# Fitting a nanobody to MsrB

A tryptophan in a surface loop marks this site on the peptide methionine sulfoxide reductase MsrB of Yersinia pestis. Around it lie cysteines, phenylalanines, histidines and arginines.

Target sequence: MAKELNPTENIEKLSDIQRYVTQERGTEAPFTGKLLHNKRDGVYQCLCCHQPLFISESKFDSGCGWPSFYQPIDADSIRYIDDYSHNMHRIEIRCGNCDAHLGHVFPDGPQPTGERYCINSASLNFVDDQNGEQTAG

Starting nanobody (VHH): QWQLVESGGGLVQAGGSLRLSCTASGFTFSIYAMGWYRQTAGNEREWVAAILSSGSTYYADSVKGRFTISRDNAKNTVYLQMNSLKPEDTAVYYCAAQPSDSSGTPLYGPYWGQGTPVTVSS

Structure prediction before any mutation:
């Protein structure tokens, strides 16, 4: 049986932008993400541990310049953290399994949830439903 | 009370050019990423171009080489120069602004204009 990959192995292989985002709580520049305009059906996993986080059905074009989802696959797959930086209150989103930084959630999203999960492409790994092809963000 | 107001749309023949403008008021224009989007009847809104507060520009593949986005911070205006227009470019064009903090992390938004229609006839 092939050995199961863990976050430590994946973290060693991160590009500079992927590391900045997931490990240093950075934000990629808007409109630059590889998965921003991805329209394929599939699952968006944590780049670091491959936990499923979002499905393509919840992805929408918010106009913000980052991948946007109106809900996670499962609320337990996401960790929500109060973020008081820059003299404002926001809700940071992290992977519930490995604590990698993903982005933020805002109450300005579309129906049915009213929520916008604004997620760095560089924090995600996309798995295509049709052929299993993977695309790191 | 912020506003984004698009102008410059109209009817033009294929191969022609138009210049769209989007003037912002009620907020500090220079710290926002600005974008142009377009929408045809019955379809989802399509991203066209973006210009960051840094001045860096990005384009959808369908418009690269034909469209140019620019900004004039003194006039709080973003422009879309559309050259070599095709019937497929017919749409309502929307301006959008996405505010961010000083680290580049998104805030609430984006804000949208009301749209300016563009028709490219053959």
């Amino acid at each position: 049986m092939a050995k199961e990959l863990n976050p430590t192995e994946n973290i060693e292989k991160l590009s500079d932008i992927q590391r900045y985002v997931t490990q240093e709580r950075g934000t990629e520049a808007p409109f630059t993400g590889k998965l921003l305009h991805n329209k394929r059906d599939g699952v968006y996993q944590c780049l670091c541990c491959h936990q499923p986080l979002f499905i393509s059905e919840s992805k929408f074009d918010s106009g913000c310049g980052w991948p946007s989802f109106y809900q996670p696959i499962d609320a337990d797959s996401i960790r929500y953290i109060d973020d008081y930086s820059h003299n404002m209150h926001r809700i940071e989103i992290r992977c519930g399994n490995c604590d990698a930084h993903l982005g933020h959630v805002f109450p300005d999203g579309p129906q049915p949830t009213g929520e916008r999960y604004c997620i760095n492409s560089a924090s995600l790994n996309f798995v295509d439903d049709q052929n299993g092809e993977q695309t790191a963000g | 009370q912020w506003q984004l107001v698009e102008s410059g749309g109209g009817l033009v023949q294929a191969g022609g050019s138009l210049r769209l403008s989007c003037t912002a008021s009620g907020f500090t224009f220079s710290i926002y990423a600005m974008g142009w989007y377009r929408q045809t009847a019955g379809n989802e809104r399509e991203w066209v171009a973006a210009i960051l507060s840094s001045g860096s520009t990005y384009y959808a593949d369908s418009v690269k080489g034909r469209f140019t986005i620019s900004r004039d911070n003194a006039k709080n205006t973003v422009y879309l120069q559309m050259n070599s227009l095709k019937p497929e470019d017919t749409a309502v064009y929307y301006c959008a602004a996405q505010p961010s903090d000083s680290s580049g992390t998104p805030l609430y938004g984006p804000y949208w204009g009301q749209g300016t229609p563009v028709t490219v006839s053959s």

Nothing here is measured; every structure and outcome is a prediction. Numbering runs sequentially along each chain and follows no antibody scheme.

The binder's CDR3 loop lies across that tryptophan, W66, while CDR2 and the framework cover target P30, F31, T32, H37 and G63. Each round makes changes to the parent, the best binder so far.

## Round 1: P106->W, L107->Y

Problem: What happens when two neighbouring CDR3 residues become aromatic?

Solution: The variant scores far below the parent. P106 rests on target W66 and C118, L107 on target M88 and R90, and both make backbone hydrogen bonds. Afterwards no reliable pose emerges. The rings may be too bulky, though neither is tested alone.

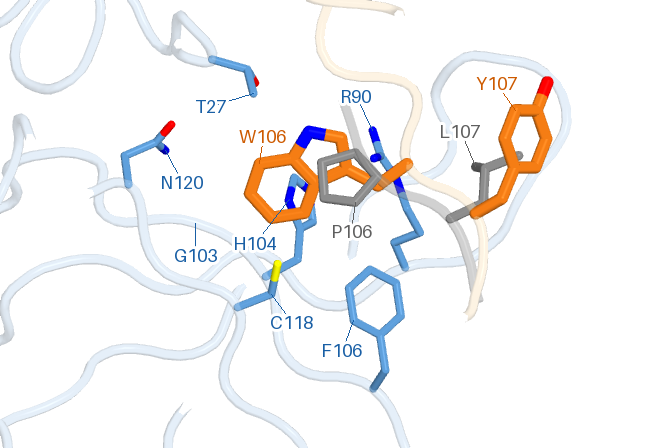
P106->W and L107->Y, old side chains gray and new orange, with target residues including R90, F106 and C118 in blue. In every panel, a dashed line is a polar contact in that particular model; the description keeps to bonds found in a majority of the models.

## Round 2: S102->E

Problem: How does a longer, acidic CDR3 side chain compare with serine?

Solution: It scores slightly above the parent and is kept. E102 retains the hydrogen bond to target H86 and also lies against that residue, which may explain the small gain.

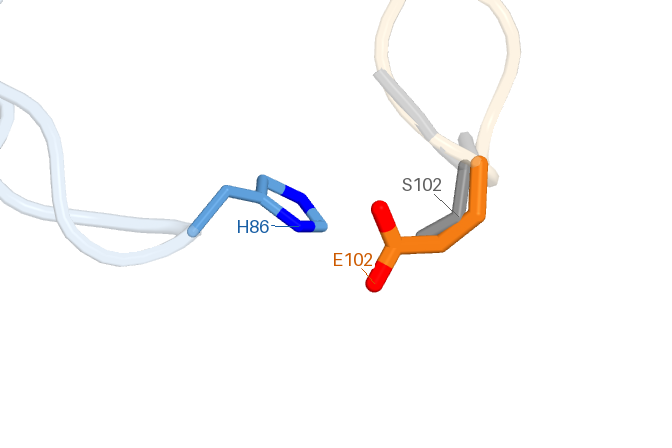
S102->E beside target H86.

## Round 3: S103->D, Y108->R

Problem: What follows from adding two opposite charges to CDR3?

Solution: The pair scores far above the parent, and both changes carry forward. D103 hydrogen-bonds to target H86, which serine only grazes. R108 keeps tyrosine's contact with target P107 but loses target F106. The new bond plausibly helps, but this round cannot divide the credit.

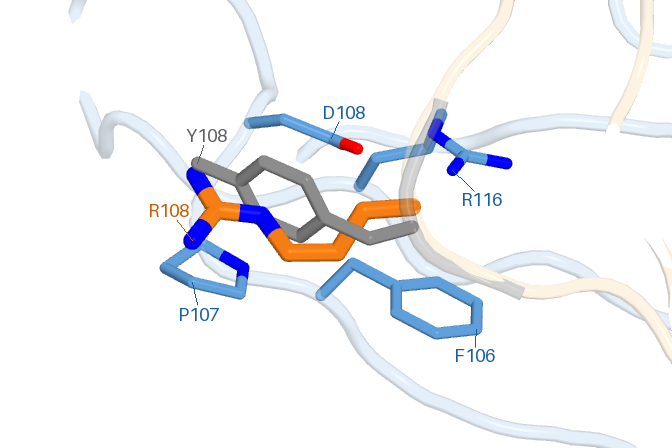
Y108->R near target F106, P107, D108 and R116.

## Round 4: Q98->T, L107->I

Problem: How does CDR3 take two beta-branched residues?

Solution: This design scores far below the parent. T98 keeps glutamine's packing on target C64 and W66 and adds hydrogen bonds to the target backbone at G63 and C64. I107 holds target M88 but loses target R90 and a backbone bond to target R116. Binder Y37 and D101 also lose hydrogen bonds, so the losses may outweigh the gains.

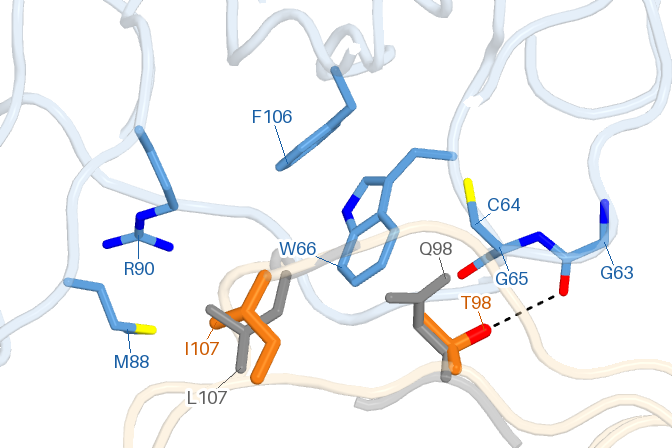
Q98->T and L107->I with target G63, C64, W66, M88 and R90.

## Round 5: S54->D, Q98->T

Problem: And if the same threonine comes with an aspartate in CDR2?

Solution: The result scores far below the parent. Position 54 has no lasting target contact before or after. T98 adds a bond to the backbone of target C64, while binder T105 loses its bond to target T27. These contacts hardly explain so large a drop.

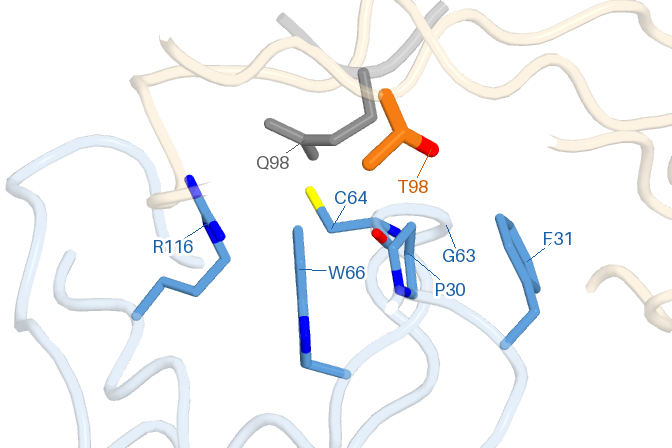
Q98->T near target G63, C64 and W66.

## Round 6: R108->Y

Problem: What does restoring this CDR3 tyrosine do on its own?

Solution: Tyrosine scores below the parent. It touches target P107 and D108, whereas arginine packs only against the proline. Arginine's charge may suit the nearby aspartate, and it probably contributes to the gain in round 3.

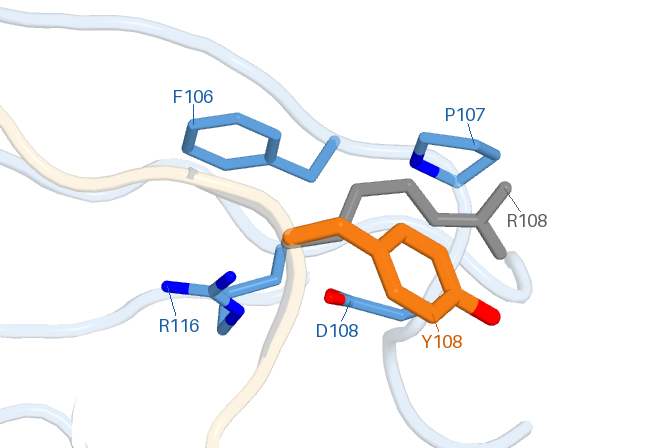
R108->Y beside target P107 and D108.

## Round 7: Q98->T, S100->V

Problem: How does T98 fare alongside a CDR3 valine?

Solution: The variant scores about level with the parent, which stays. T98 again bonds to the backbone of target C64, and V100 brushes target W66 where serine has no steady contact. Threonine is thus tolerated in some combinations.

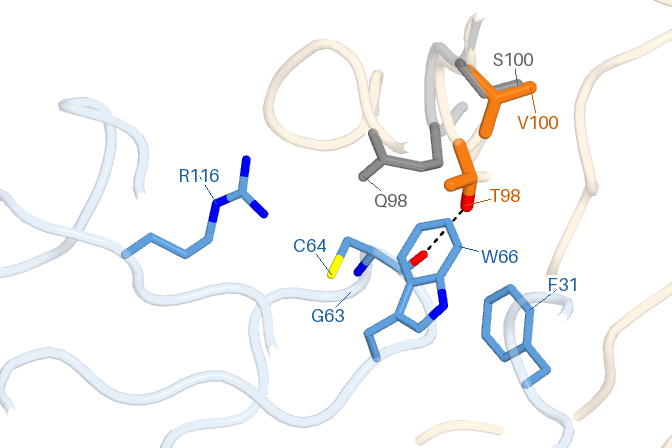
Q98->T and S100->V near target C64 and W66.

## Round 8: D103->T, R108->E

Problem: What if CDR3 gives up one acid and gains another in place of arginine?

Solution: It scores below the parent. T103 loses aspartate's hydrogen bond to target H86, and binder D101 loses its own. E108 adds contact with target F106 but sits close to the negative target D108. Lost bonds and repulsion could both contribute.

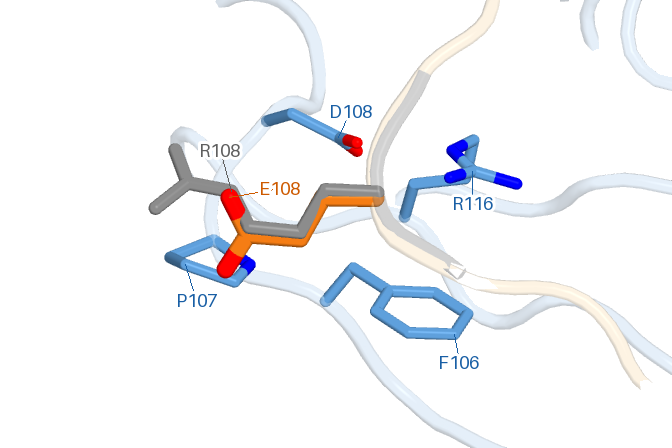
R108->E near target F106, P107 and D108.

## Round 9: E102->T, P110->L

Problem: What comes of replacing a glutamate and a proline in CDR3?

Solution: Together the changes score far below the parent, and the binder cannot be placed with confidence. E102 only skims target H86 in this model of the parent, while P110 sits against target S62, G63 and C64. Losing proline's rigidity is a plausible but unisolated cause.

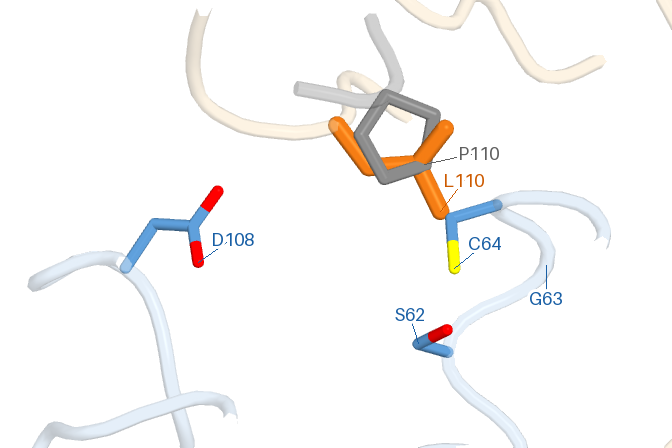
P110->L by target S62, G63 and C64.

## Round 10: Q98->V, R108->Q

Problem: How do a nonpolar residue at 98 and a neutral one at 108 affect CDR3?

Solution: This pair scores above the parent and replaces it. V98 keeps target C64 and W66 and adds target F31, a hydrophobic cluster that should suit valine. Q108 touches target F106 as well as P107. Either change could be responsible.

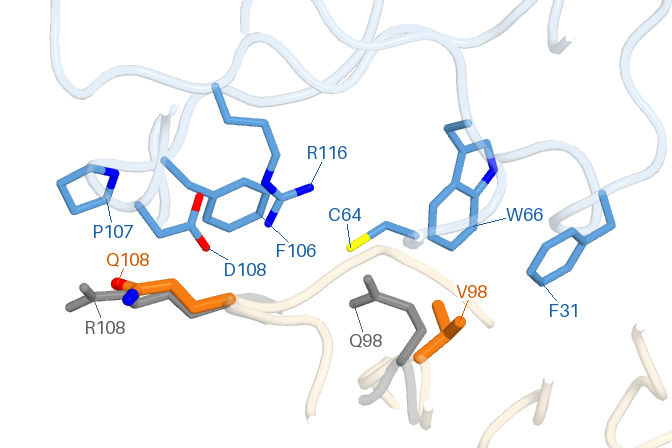
Q98->V and R108->Q with target F31, C64, W66, F106 and P107.

## Round 11: Y58->N, Q108->E, G109->I

Problem: What results when CDR2 sheds a ring and CDR3 gains charge and bulk?

Solution: The design scores far below the parent, and its pose shifts. N58 trades packing on target T32 for a bond to the backbone of target F31. E108 leaves target P107 and forms a salt bridge with target R90. I109 meets target F106 but lacks glycine's backbone bond to target D108. The new contacts apparently fail to make up for the disturbed fit.

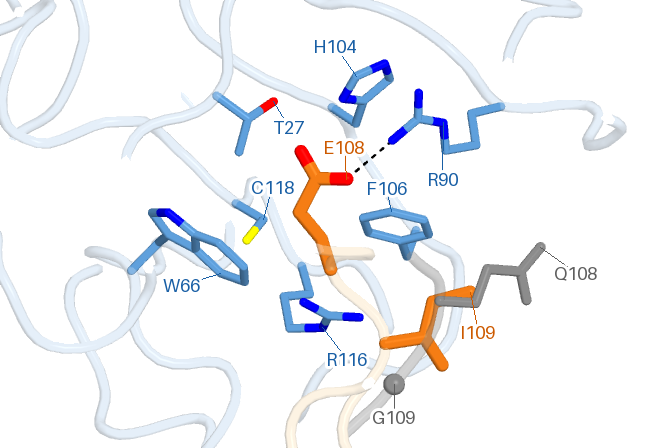
Q108->E and G109->I near target W66, R90, H104 and F106, with the old binder laid onto the new pose.

## Round 12: T105->Y, P106->E, Q108->I

Problem: How does the middle of CDR3 respond to three changes?

Solution: The trio scores far below the parent and yields no trustworthy pose. In the parent, T105 bonds to target T27, P106 nestles among target W66, F106 and C118, and Q108 touches target F106 and P107. As in round 1, losing the proline is a suspect.

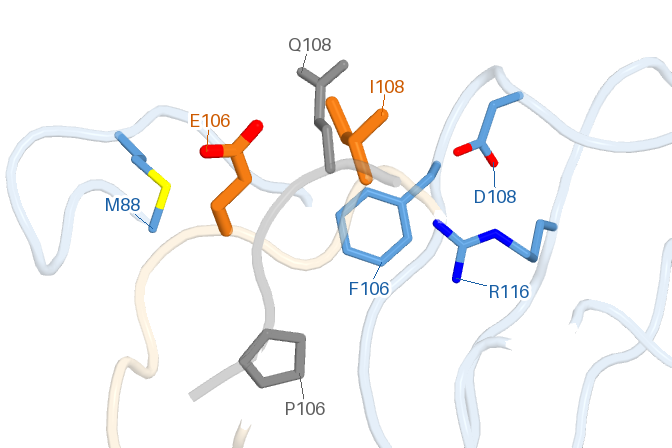
P106->E and Q108->I near target M88, F106 and R116, with the old binder laid onto the new pose.

## Round 13: V98->H, Q108->M

Problem: What do histidine and methionine do at these CDR3 positions?

Solution: They score far below the parent. H98 bonds to the backbone of target G63 but gives up target W66, while M108 adds target D108 to glutamine's contacts. Binder P106 and P110 both lose packing, suggesting a less well seated loop.

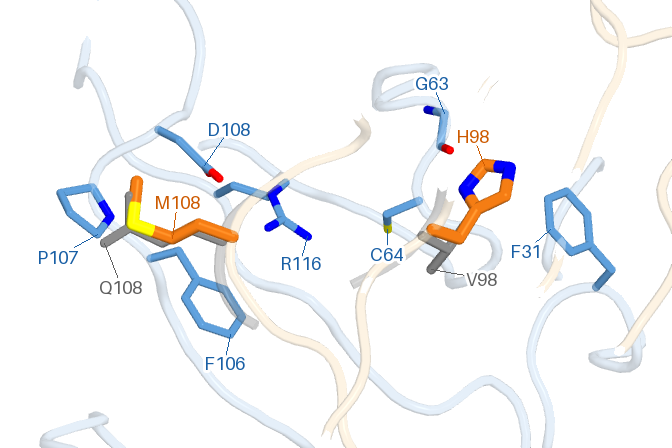
V98->H and Q108->M with target F31, G63, F106 and D108.

## Round 14: Q108->R

Problem: What happens if this CDR3 arginine returns alone, with V98 in place?

Solution: Arginine scores far below the parent. It exchanges target F106 and P107 for target D108, and binder D103 and L107 lose hydrogen bonds. Glutamine is preferred in this background, so charge alone cannot explain the position.

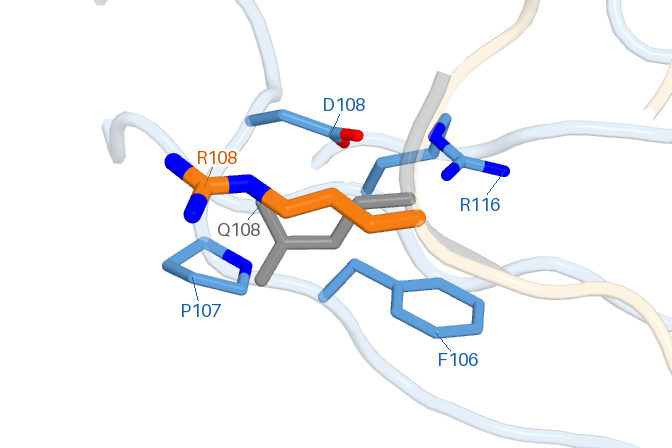
Q108->R beside target F106, P107 and D108.

## Round 15: S100->V, L107->I, Q108->R

Problem: How does that arginine fare with two more CDR3 changes?

Solution: The combination scores slightly above the parent, and all three changes are kept. V100 grazes target W66, and I107 retains only target M88 of leucine's partners. R108 replaces glutamine's packing with faint contact to target F106, D108 and R116. The contacts do not explain the gain.

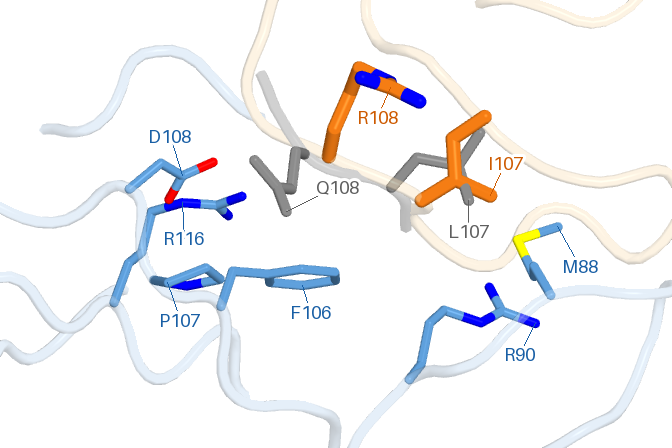
L107->I and Q108->R near target M88, F106, D108 and R116.

## Round 16: A33->Y, V98->I

Problem: What is the effect of larger side chains in CDR1 and CDR3?

Solution: The variant scores far below the parent. Y33 touches target P30 where alanine touches target F31. I98 loses target W66, and binder P106 loses target C118. Crowding around F31 may be the cause.

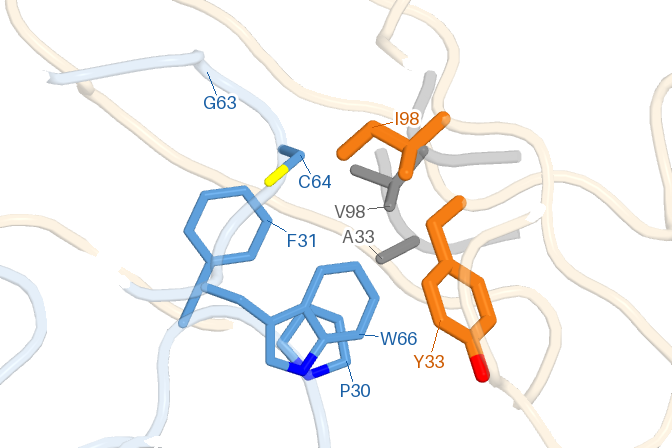
A33->Y and V98->I with target P30, F31 and W66.

## Round 17: I107->L, R108->K

Problem: Do two conservative CDR3 changes matter?

Solution: They score slightly below the parent. Position 107 still rests on target M88, and lysine, like arginine, only skims target F106, D108 and R116. Nothing in these contacts accounts for the dip.

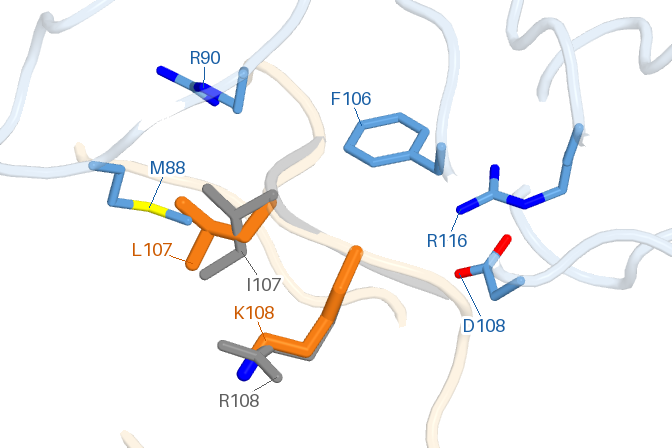
I107->L and R108->K near target M88, F106 and D108.

## Round 18: V98->T, E102->D

Problem: What do an added hydroxyl and a shorter acid do in CDR3?

Solution: The design scores roughly even with the parent, which is retained. T98 swaps contact with target F31 for a bond to the backbone of target C64. D102 loses the bond to target H86, while binder D103 gains packing there. These trades may cancel.

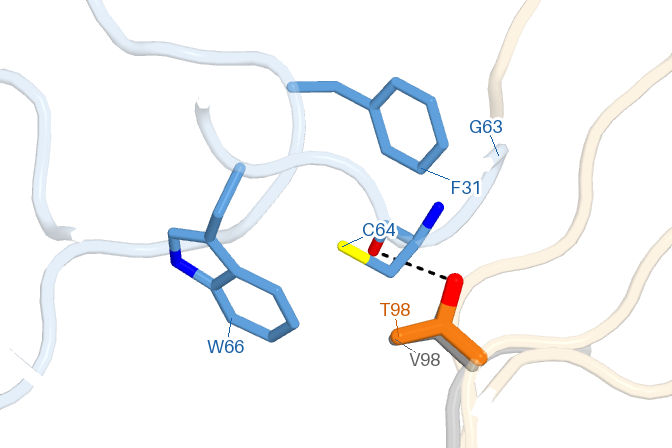
V98->T near target F31, C64 and W66.

## What MsrB asks of a binder

The best design overall comes from round 15 and scores far above the start, with a confidently predicted interface. It carries Q98->V, S100->V, S102->E, S103->D, L107->I and Y108->R.

Final sequence: QWQLVESGGGLVQAGGSLRLSCTASGFTFSIYAMGWYRQTAGNEREWVAAILSSGSTYYADSVKGRFTISRDNAKNTVYLQMNSLKPEDTAVYYCAAVPVDEDGTPIRGPYWGQGTPVTVSS

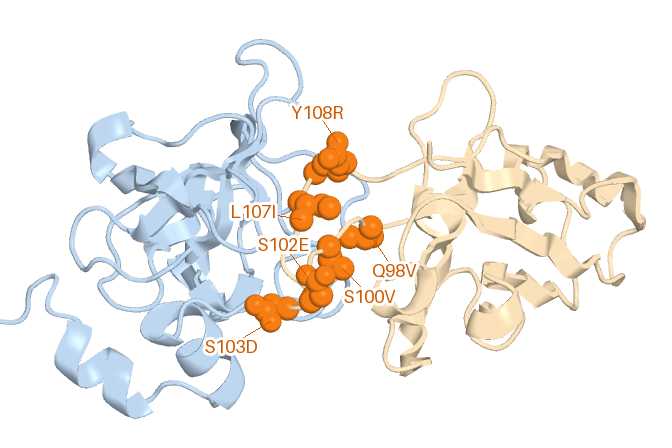
The final complex, target pale blue and binder pale orange, with side chains that differ from the start as orange spheres.

The predictions favor compact residues on the target's hydrophobic patch: valine at binder 98 against target F31, C64 and W66, and proline at binder 106 against target W66, F106 and C118. They also favor acids at binder 101 to 103, facing target H86 and R90, and an aliphatic residue at binder 107 on target M88. Binder 108 depends on its neighbours: glutamine leads alongside V98, S100 and L107, while arginine works with V100 and I107.

Around this core, binder A33, W47 and A50 cover target F31, and binder Y37, P110 and W112 cover target G63. The predictions disfavor designs that replace binder P106, G109 or P110, put bulkier residues than alanine and valine at 33 and 98, or place an acid at 108, although each of these warnings rests on changes made in combination.